Biochemist: A shallow, largely nonpolar surface with arginines at its edges poses a chemical problem: a binder has to cover the greasy parts without crowding them or stranding a charge. This site belongs to the organic hydroperoxide resistance protein of Pseudomonadota.

The target sequence is: MAVLYTTRATAFNGREGRVATEDGALALQLSRPREMGGSGIPGTNPEQLFAAGYAGCFGATLQALARARKITLERNEVTAEVGLVKRDEGGFVLSATLDIILSAISHEDAAALVEEAHRVCPYSNSIKATIDVQIRYQLA

The starting design, a 73-residue minibinder with two helices joined by a loop, is: GNNMSIEEREQQIFEEFMSAMTEALKSGAEELEKNAFDEDGFENSFLKMALAMLTLMARYAAALAELEKEEEG

A model of the two together, with the target as the first chain:
């Protein structure tokens, strides 16, 4: 087994601080949204980071699966809406909705592609009952 | 030297990305569950998981961009 890639990132001073990768590819101010009692200074939060990562991961998965099937997508756009939810019985969970736009693909192939992407996406395989995910797609 | 086709190299980059994402999400999900009833712990675990995933996405995008430059050259 060979390690093909590793990277390092450091968070400074907690949720009101900053985060940076060792190579500087990411350098972000952190802040809590006002809706959660934060100051409202410009900055990102776990919900935004998760939404960006989920959308990016799902989009990358769709692209790779299309390539394996010799399908050249013209559009591959994934929008993720992520929420932090406190359940009635207590405890925090996440919710997510993915809205997908694909083009240059048939309805039958798109349905198969999206279903497979959801099945193999690390989010679906690695997060047990901590997230409620709704996935929708349309062709353009 | 590297004699892999562009398509084979792209597939390898994708597989590394998926493996790393799976490991980060698995670890993060375990921490989220452990901290489900501790708001500060949950948010800190969520932040760590979200940062790890975004960092991996950025590296994947960079690796694909580098491969595209080699294809053009």

Structural biologist: Every structure and binding outcome here is computed, not measured. Each variant is compared with the parent sequence, meaning the best design so far.

Biochemist: Take M18F/L47F/A50F. Binder Met18 in the first helix touches target Pro122. In the second, Leu47 meets target Leu30 and Pro46, and Ala50 meets target Pro46, Leu49 and Phe50. How is the favourability of binding affected?

Structural biologist: It is predicted to fall sharply, and no reliable bound arrangement emerges. The added rings may overcrowd the interface, though no single edit can be blamed.

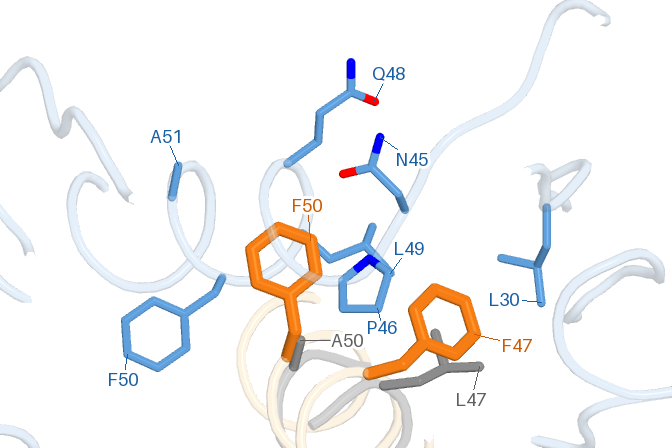
L47F and A50F, laid onto the earlier design's pose near target Leu30, Pro46, Leu49 and Phe50, with old side chains gray, new ones orange and target residues blue. Each close-up shows one of several predicted models, with close polar atoms joined by dashes; a bond that most other predictions lack is treated as absent in the text.

Biochemist: In L25M/A36K/M57L, first-helix Leu25 touches target Pro122, Tyr123 and Ile127, loop Ala36 makes a backbone hydrogen bond with target Phe92, and second-helix Met57 touches target Gly56 and Cys57. Is binding strength sacrificed?

Structural biologist: No, predicted strength improves, and this becomes the parent sequence. Met25 keeps the leucine's partners and adds target Phe50. Lys36 retains the backbone bond, Leu57 keeps only target Gly56, and binder Leu54 gains target Ala52. Methionine's flexible reach may help, but the edits share the credit.

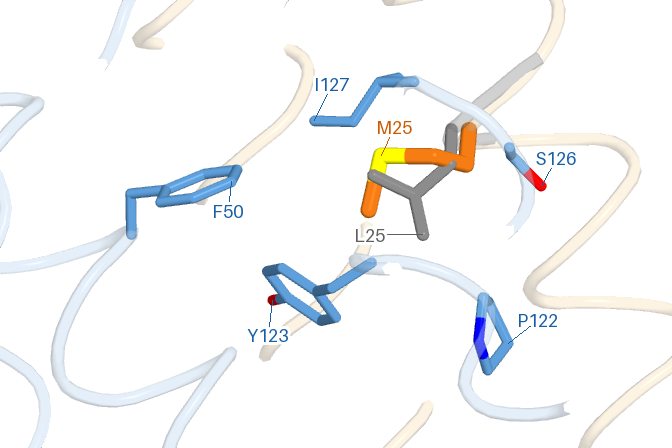
L25M beside target Phe50, Pro122, Tyr123 and Ile127.

Biochemist: Binder Asp38, in the loop, has no lasting target contact. True or false: D38S would outperform the parent sequence.

Structural biologist: False, they are predicted to tie, so the parent stays. Serine only grazes target Phe92, suggesting that this side chain contributes little.

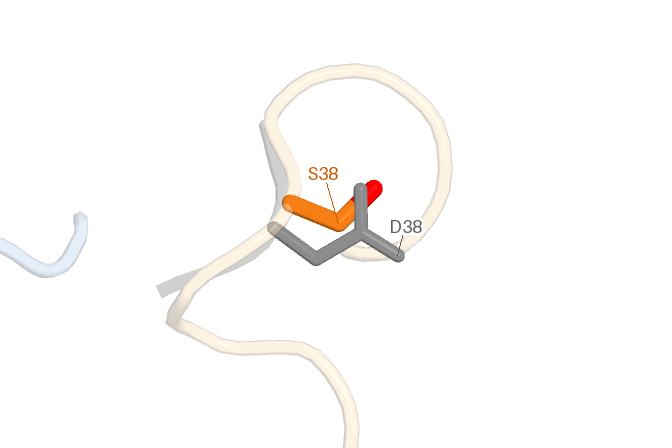
D38S, with no target residue near enough to be drawn.

Biochemist: Binder Lys48, in the second helix, also lacks a steady partner. Is K48F harmful or helpful?

Structural biologist: Harmful, by the prediction. The ring finds no steady partner either, while binder Met53 gains target Phe50. These contacts don't explain the decline.

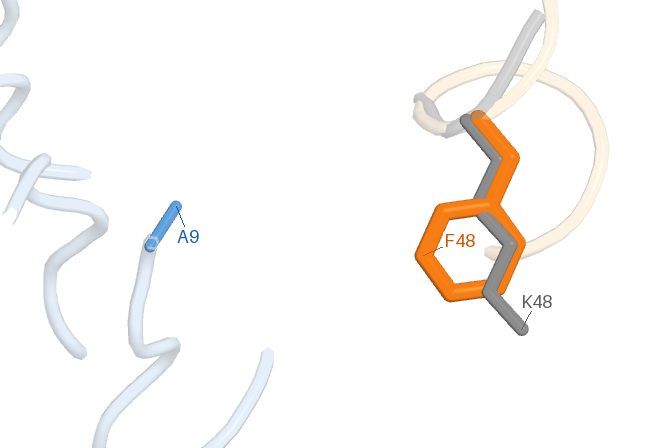
K48F near target Ala9.

Biochemist: Further along that helix, Leu56 rests against target Tyr5. Would L56V count as affinity maturation?

Structural biologist: No, it erodes predicted affinity. Valine loses the tyrosine, although binder Phe17 gains target Cys57 and Ala60. It is probably too short to reach, and its branching near the backbone suits helices less well.

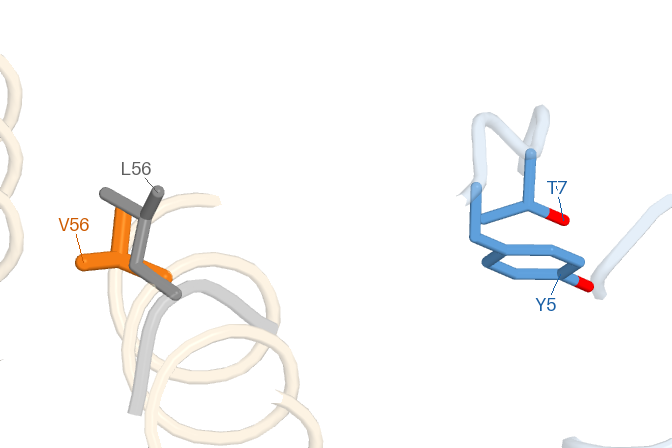
L56V near target Tyr5 and Thr7.

Biochemist: Glu39, at the start of the binder's second helix, forms a salt bridge with target Arg32 and touches target Phe92. Is E39N a gain or a loss?

Structural biologist: A predicted loss. Asparagine still touches target Phe92, but the salt bridge goes, as does binder Phe42's contact with target Val93. A short, neutral amide is presumably a poor substitute for a carboxylate facing arginine.

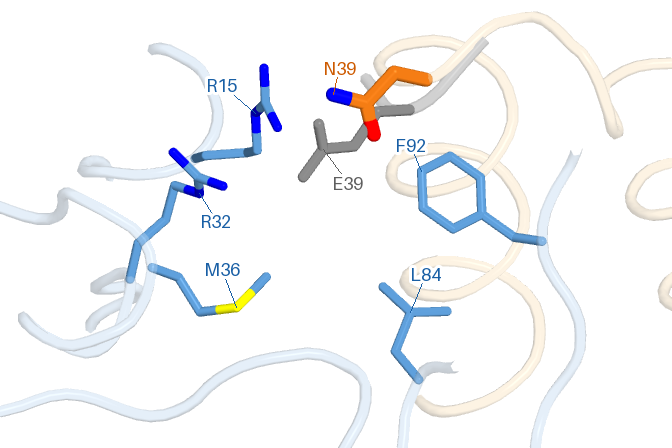
E39N among target Arg15, Arg32 and Phe92.

Biochemist: Consider K36N/M53Y/L54Q. Binder Lys36 holds the backbone bond to target Phe92. In the second helix, Met53 touches target Tyr123, and Leu54 touches target Leu49, Ala52 and Gly53. What happens to the favourability of binding?

Structural biologist: It drops steeply in the prediction, leaving no trustworthy pose. A bulky tyrosine and a polar glutamine may both fit this nonpolar stretch badly, but their effects and the loop edit's cannot be separated.

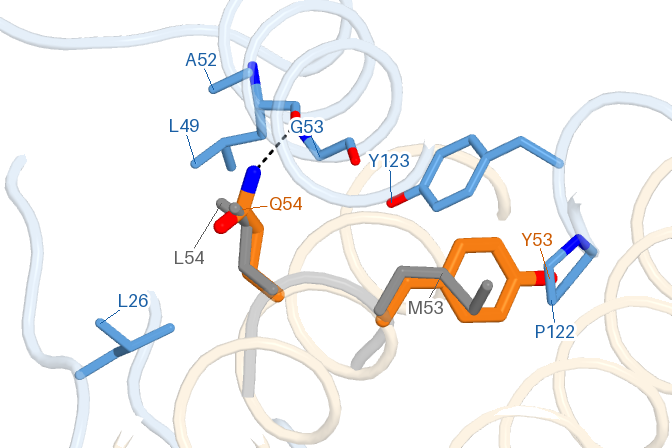
L54Q and M53Y near target Leu49, Ala52, Gly53 and Tyr123.

Biochemist: M18E puts a charge where binder Met18 touches target Pro122. Does that sacrifice strength?

Structural biologist: No, predicted strength is preserved, and the parent stays. Glutamate still touches the proline. The first helix loses contacts with target Cys57, Ala64 and Ile127, while binder Leu57 gains target Gly53. Perhaps glutamate's methylenes cover the proline while its charge stays in water.

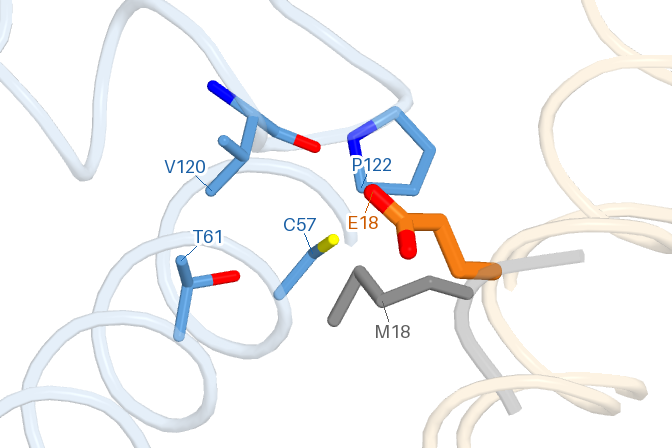
M18E near target Val120 and Pro122.

Biochemist: Binder Glu43, in the second helix, lies against target Arg15 and forms a salt bridge with it. True or false: E43D would beat the parent sequence.

Structural biologist: False, it is expected to underperform. Aspartate keeps that bridge, but binder Asp40 loses its own to the same arginine, and binder Met21 loses target Tyr123, despite new contacts elsewhere. The shorter acid may hold the arginine where it cannot be shared.

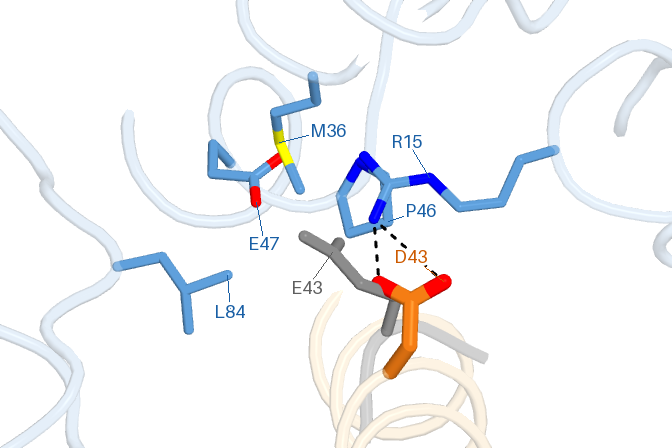
E43D near target Arg15, Pro46 and Glu47.

Biochemist: Ala52 of the binder's second helix just brushes target Thr7. Is A52S harmful or helpful?

Structural biologist: Neither, according to the model, so it is not kept. Serine brushes the threonine too, and this marginal position seems to have room for a hydroxyl.

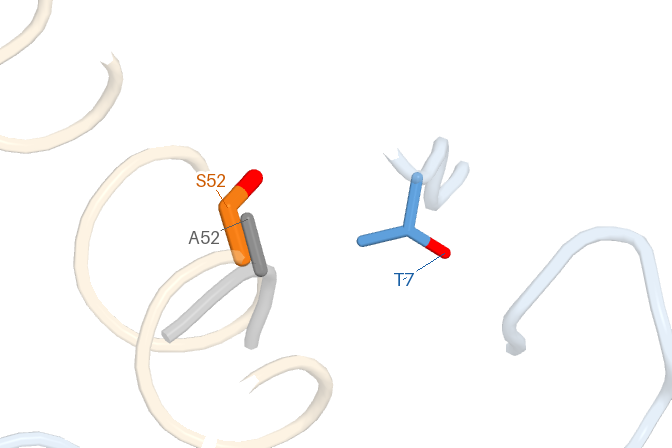
A52S beside target Thr7.

Biochemist: F42Q/A50E/R59V lies wholly in the second helix. Phe42 sits among target Leu84, Phe92, Val93 and Leu94, and Ala50 touches target Leu49 and Phe50. Arg59 leans on and hydrogen-bonds to target Tyr5, and pairs with target Asp23. Would this mature affinity?

Structural biologist: No, predicted affinity erodes badly, and no dependable complex emerges. Losing an aromatic anchor, burying an acid and removing arginine's polar bonds could each contribute.

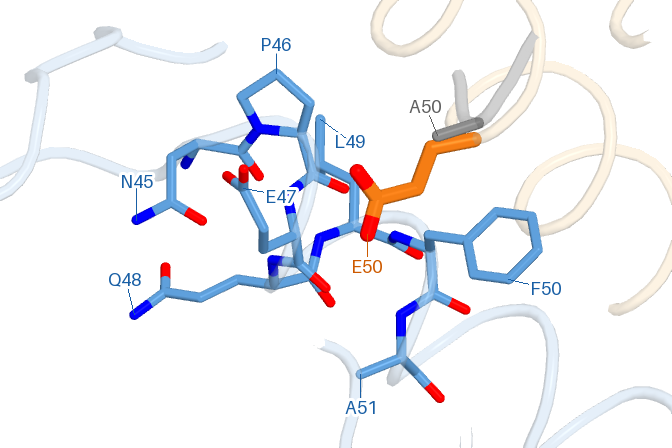
A50E, laid onto the earlier design's pose near target Pro46, Leu49 and Phe50.

Biochemist: Binder Phe46, in the same helix, meets target Pro46, Glu47, Phe50 and Leu94. Is F46L a gain or a loss?

Structural biologist: A large predicted gain, giving a new parent sequence. Leucine touches the same residues, so the contacts alone don't explain it. A smaller, nonplanar side chain may fill this hollow with less strain.

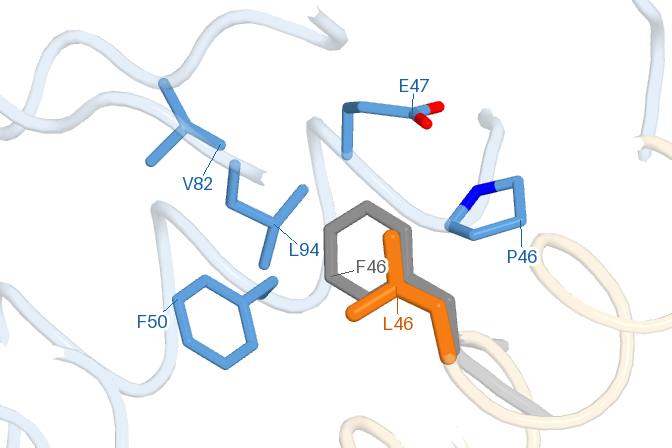
F46L among target Pro46, Glu47, Phe50 and Leu94.

Biochemist: Phe37, in the binder's loop, lies over target Gly90 and Gly91. How does F37I affect the favourability of binding?

Structural biologist: It is essentially unaffected in the model, and the parent stays. Isoleucine only skims those glycines and target Phe92, so the ring's closer contact appears dispensable.

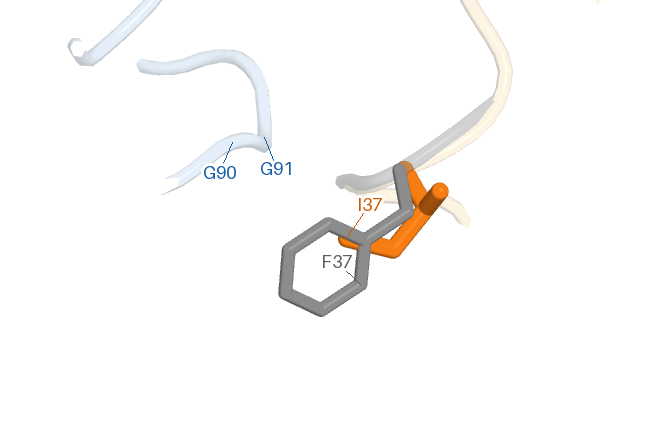
F37I beside target Gly90 and Gly91.

Biochemist: In F42Y/T55H/L57W, binder Phe42 occupies the patch of target Leu84, Phe92, Val93 and Leu94. Along the same helix, Thr55 grazes target Thr7 and Leu57 touches target Gly56. Is strength sacrificed?

Structural biologist: Yes, a great deal of predicted strength. His55 hydrogen-bonds to target Tyr5 and Thr7, and Trp57 adds target Ala60, but Tyr42 loses target Val93 and Leu94. Binder Glu43 also loses its bridge to target Arg15, and binder Lys36 nears the like charge of target Arg87. The larger residues may collectively unseat the helix, outweighing the new bonds.

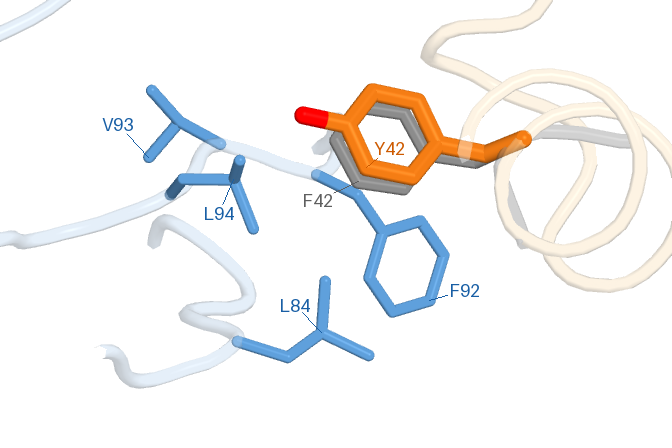
F42Y near target Leu84, Phe92, Val93 and Leu94.

Biochemist: Binder Leu54 covers target Leu49, Ala52 and Gly53. True or false: L54S would outperform the parent sequence.

Structural biologist: False, it is predicted to do worse. Serine retains only a faint contact with target Leu49, probably leaving a nonpolar patch uncovered. That is consistent with the earlier variant containing L54Q.

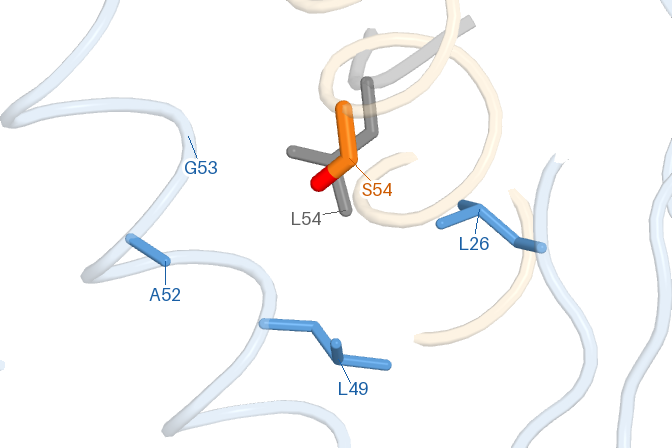
L54S near target Leu49, Ala52 and Gly53.

Biochemist: Met21, in the binder's first helix, touches target Cys57, Pro122 and Tyr123. Is M21N harmful or helpful?

Structural biologist: Neither, as modelled, so the parent stays. Asparagine keeps only the proline, binder Leu51 loses target Leu49, and binder Lys36 approaches target Arg87. The contacts don't explain why this costs so little.

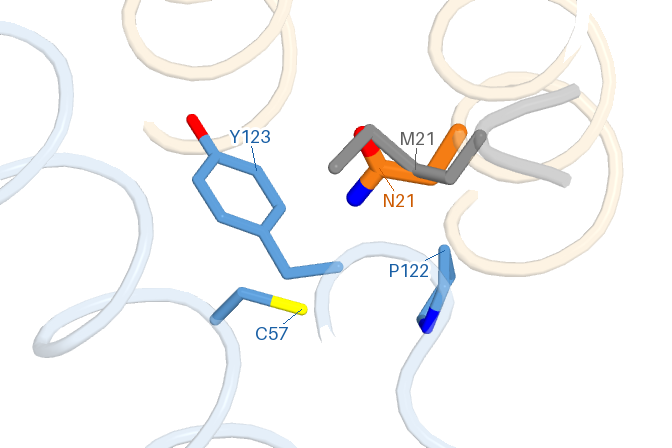
M21N near target Cys57, Pro122 and Tyr123.

Biochemist: Binder Leu47, in the second helix, touches target Leu30 and Pro46. Would L47A mature affinity?

Structural biologist: Yes, predicted affinity rises, and the edit is kept. Alanine retains only the proline, and binder Leu46 and Leu51 lose target Glu47 and Leu49, respectively. However, binder Glu39 gains target Arg15, binder Phe42 gains target Thr130, and binder Lys48 gains target Ala9. Less bulk may let the helix settle better, which would also fit the poor prediction for the variant containing L47F.

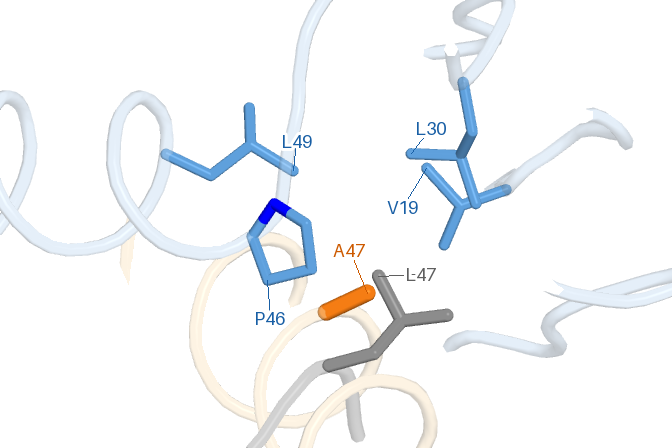
L47A near target Leu30, Pro46 and Leu49.

Biochemist: Which design comes out best overall?

Structural biologist: The one carrying L25M/A36K/F46L/L47A/M57L, which is predicted to bind far better than the starting design, with a confidently modelled interface.

Its sequence is: GNNMSIEEREQQIFEEFMSAMTEAMKSGAEELEKNKFDEDGFENSLAKMALAMLTLLARYAAALAELEKEEEG

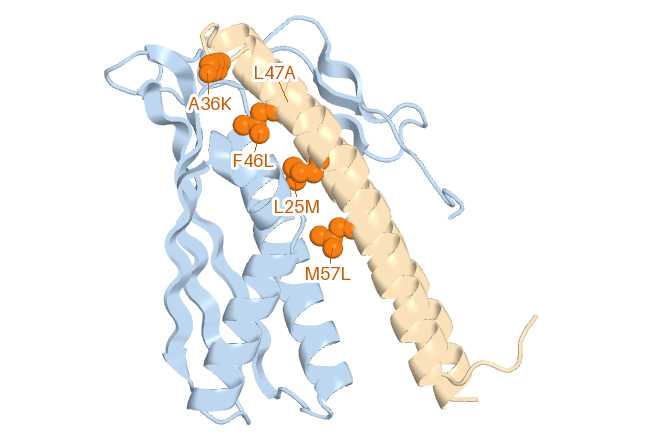
The whole final complex, with the target pale blue, the binder pale orange and side chains that differ from the start as orange spheres.

Biochemist: What does this target want from a binder?

Structural biologist: The predictions favor a closely fitted, nonpolar second helix. On the binder, that means leucine rather than phenylalanine at 46 and alanine at 47, both against target Pro46, with leucine at 54 over target Leu49 and leucine at 56 reaching target Tyr5. Binder Phe42 and Ala50 look worth keeping, although they change only alongside other edits. The same caution applies to Met25, which covers target Pro122, Tyr123 and Ile127.

At the edge, the predictions favor full-length glutamates at binder positions 39 and 43 facing target Arg32 and Arg15, and a loop that holds its backbone bond to target Phe92. Binder positions 18, 21, 37, 38 and 52 each tolerate the single substitution tried alone.

They argue against shortening or neutralizing those glutamates, shrinking binder Leu54 or Leu56, placing phenylalanine at binder position 48, and adding several bulky or polar residues to the contact face at once. Here the modelled benefit seems to come more from fit than from size.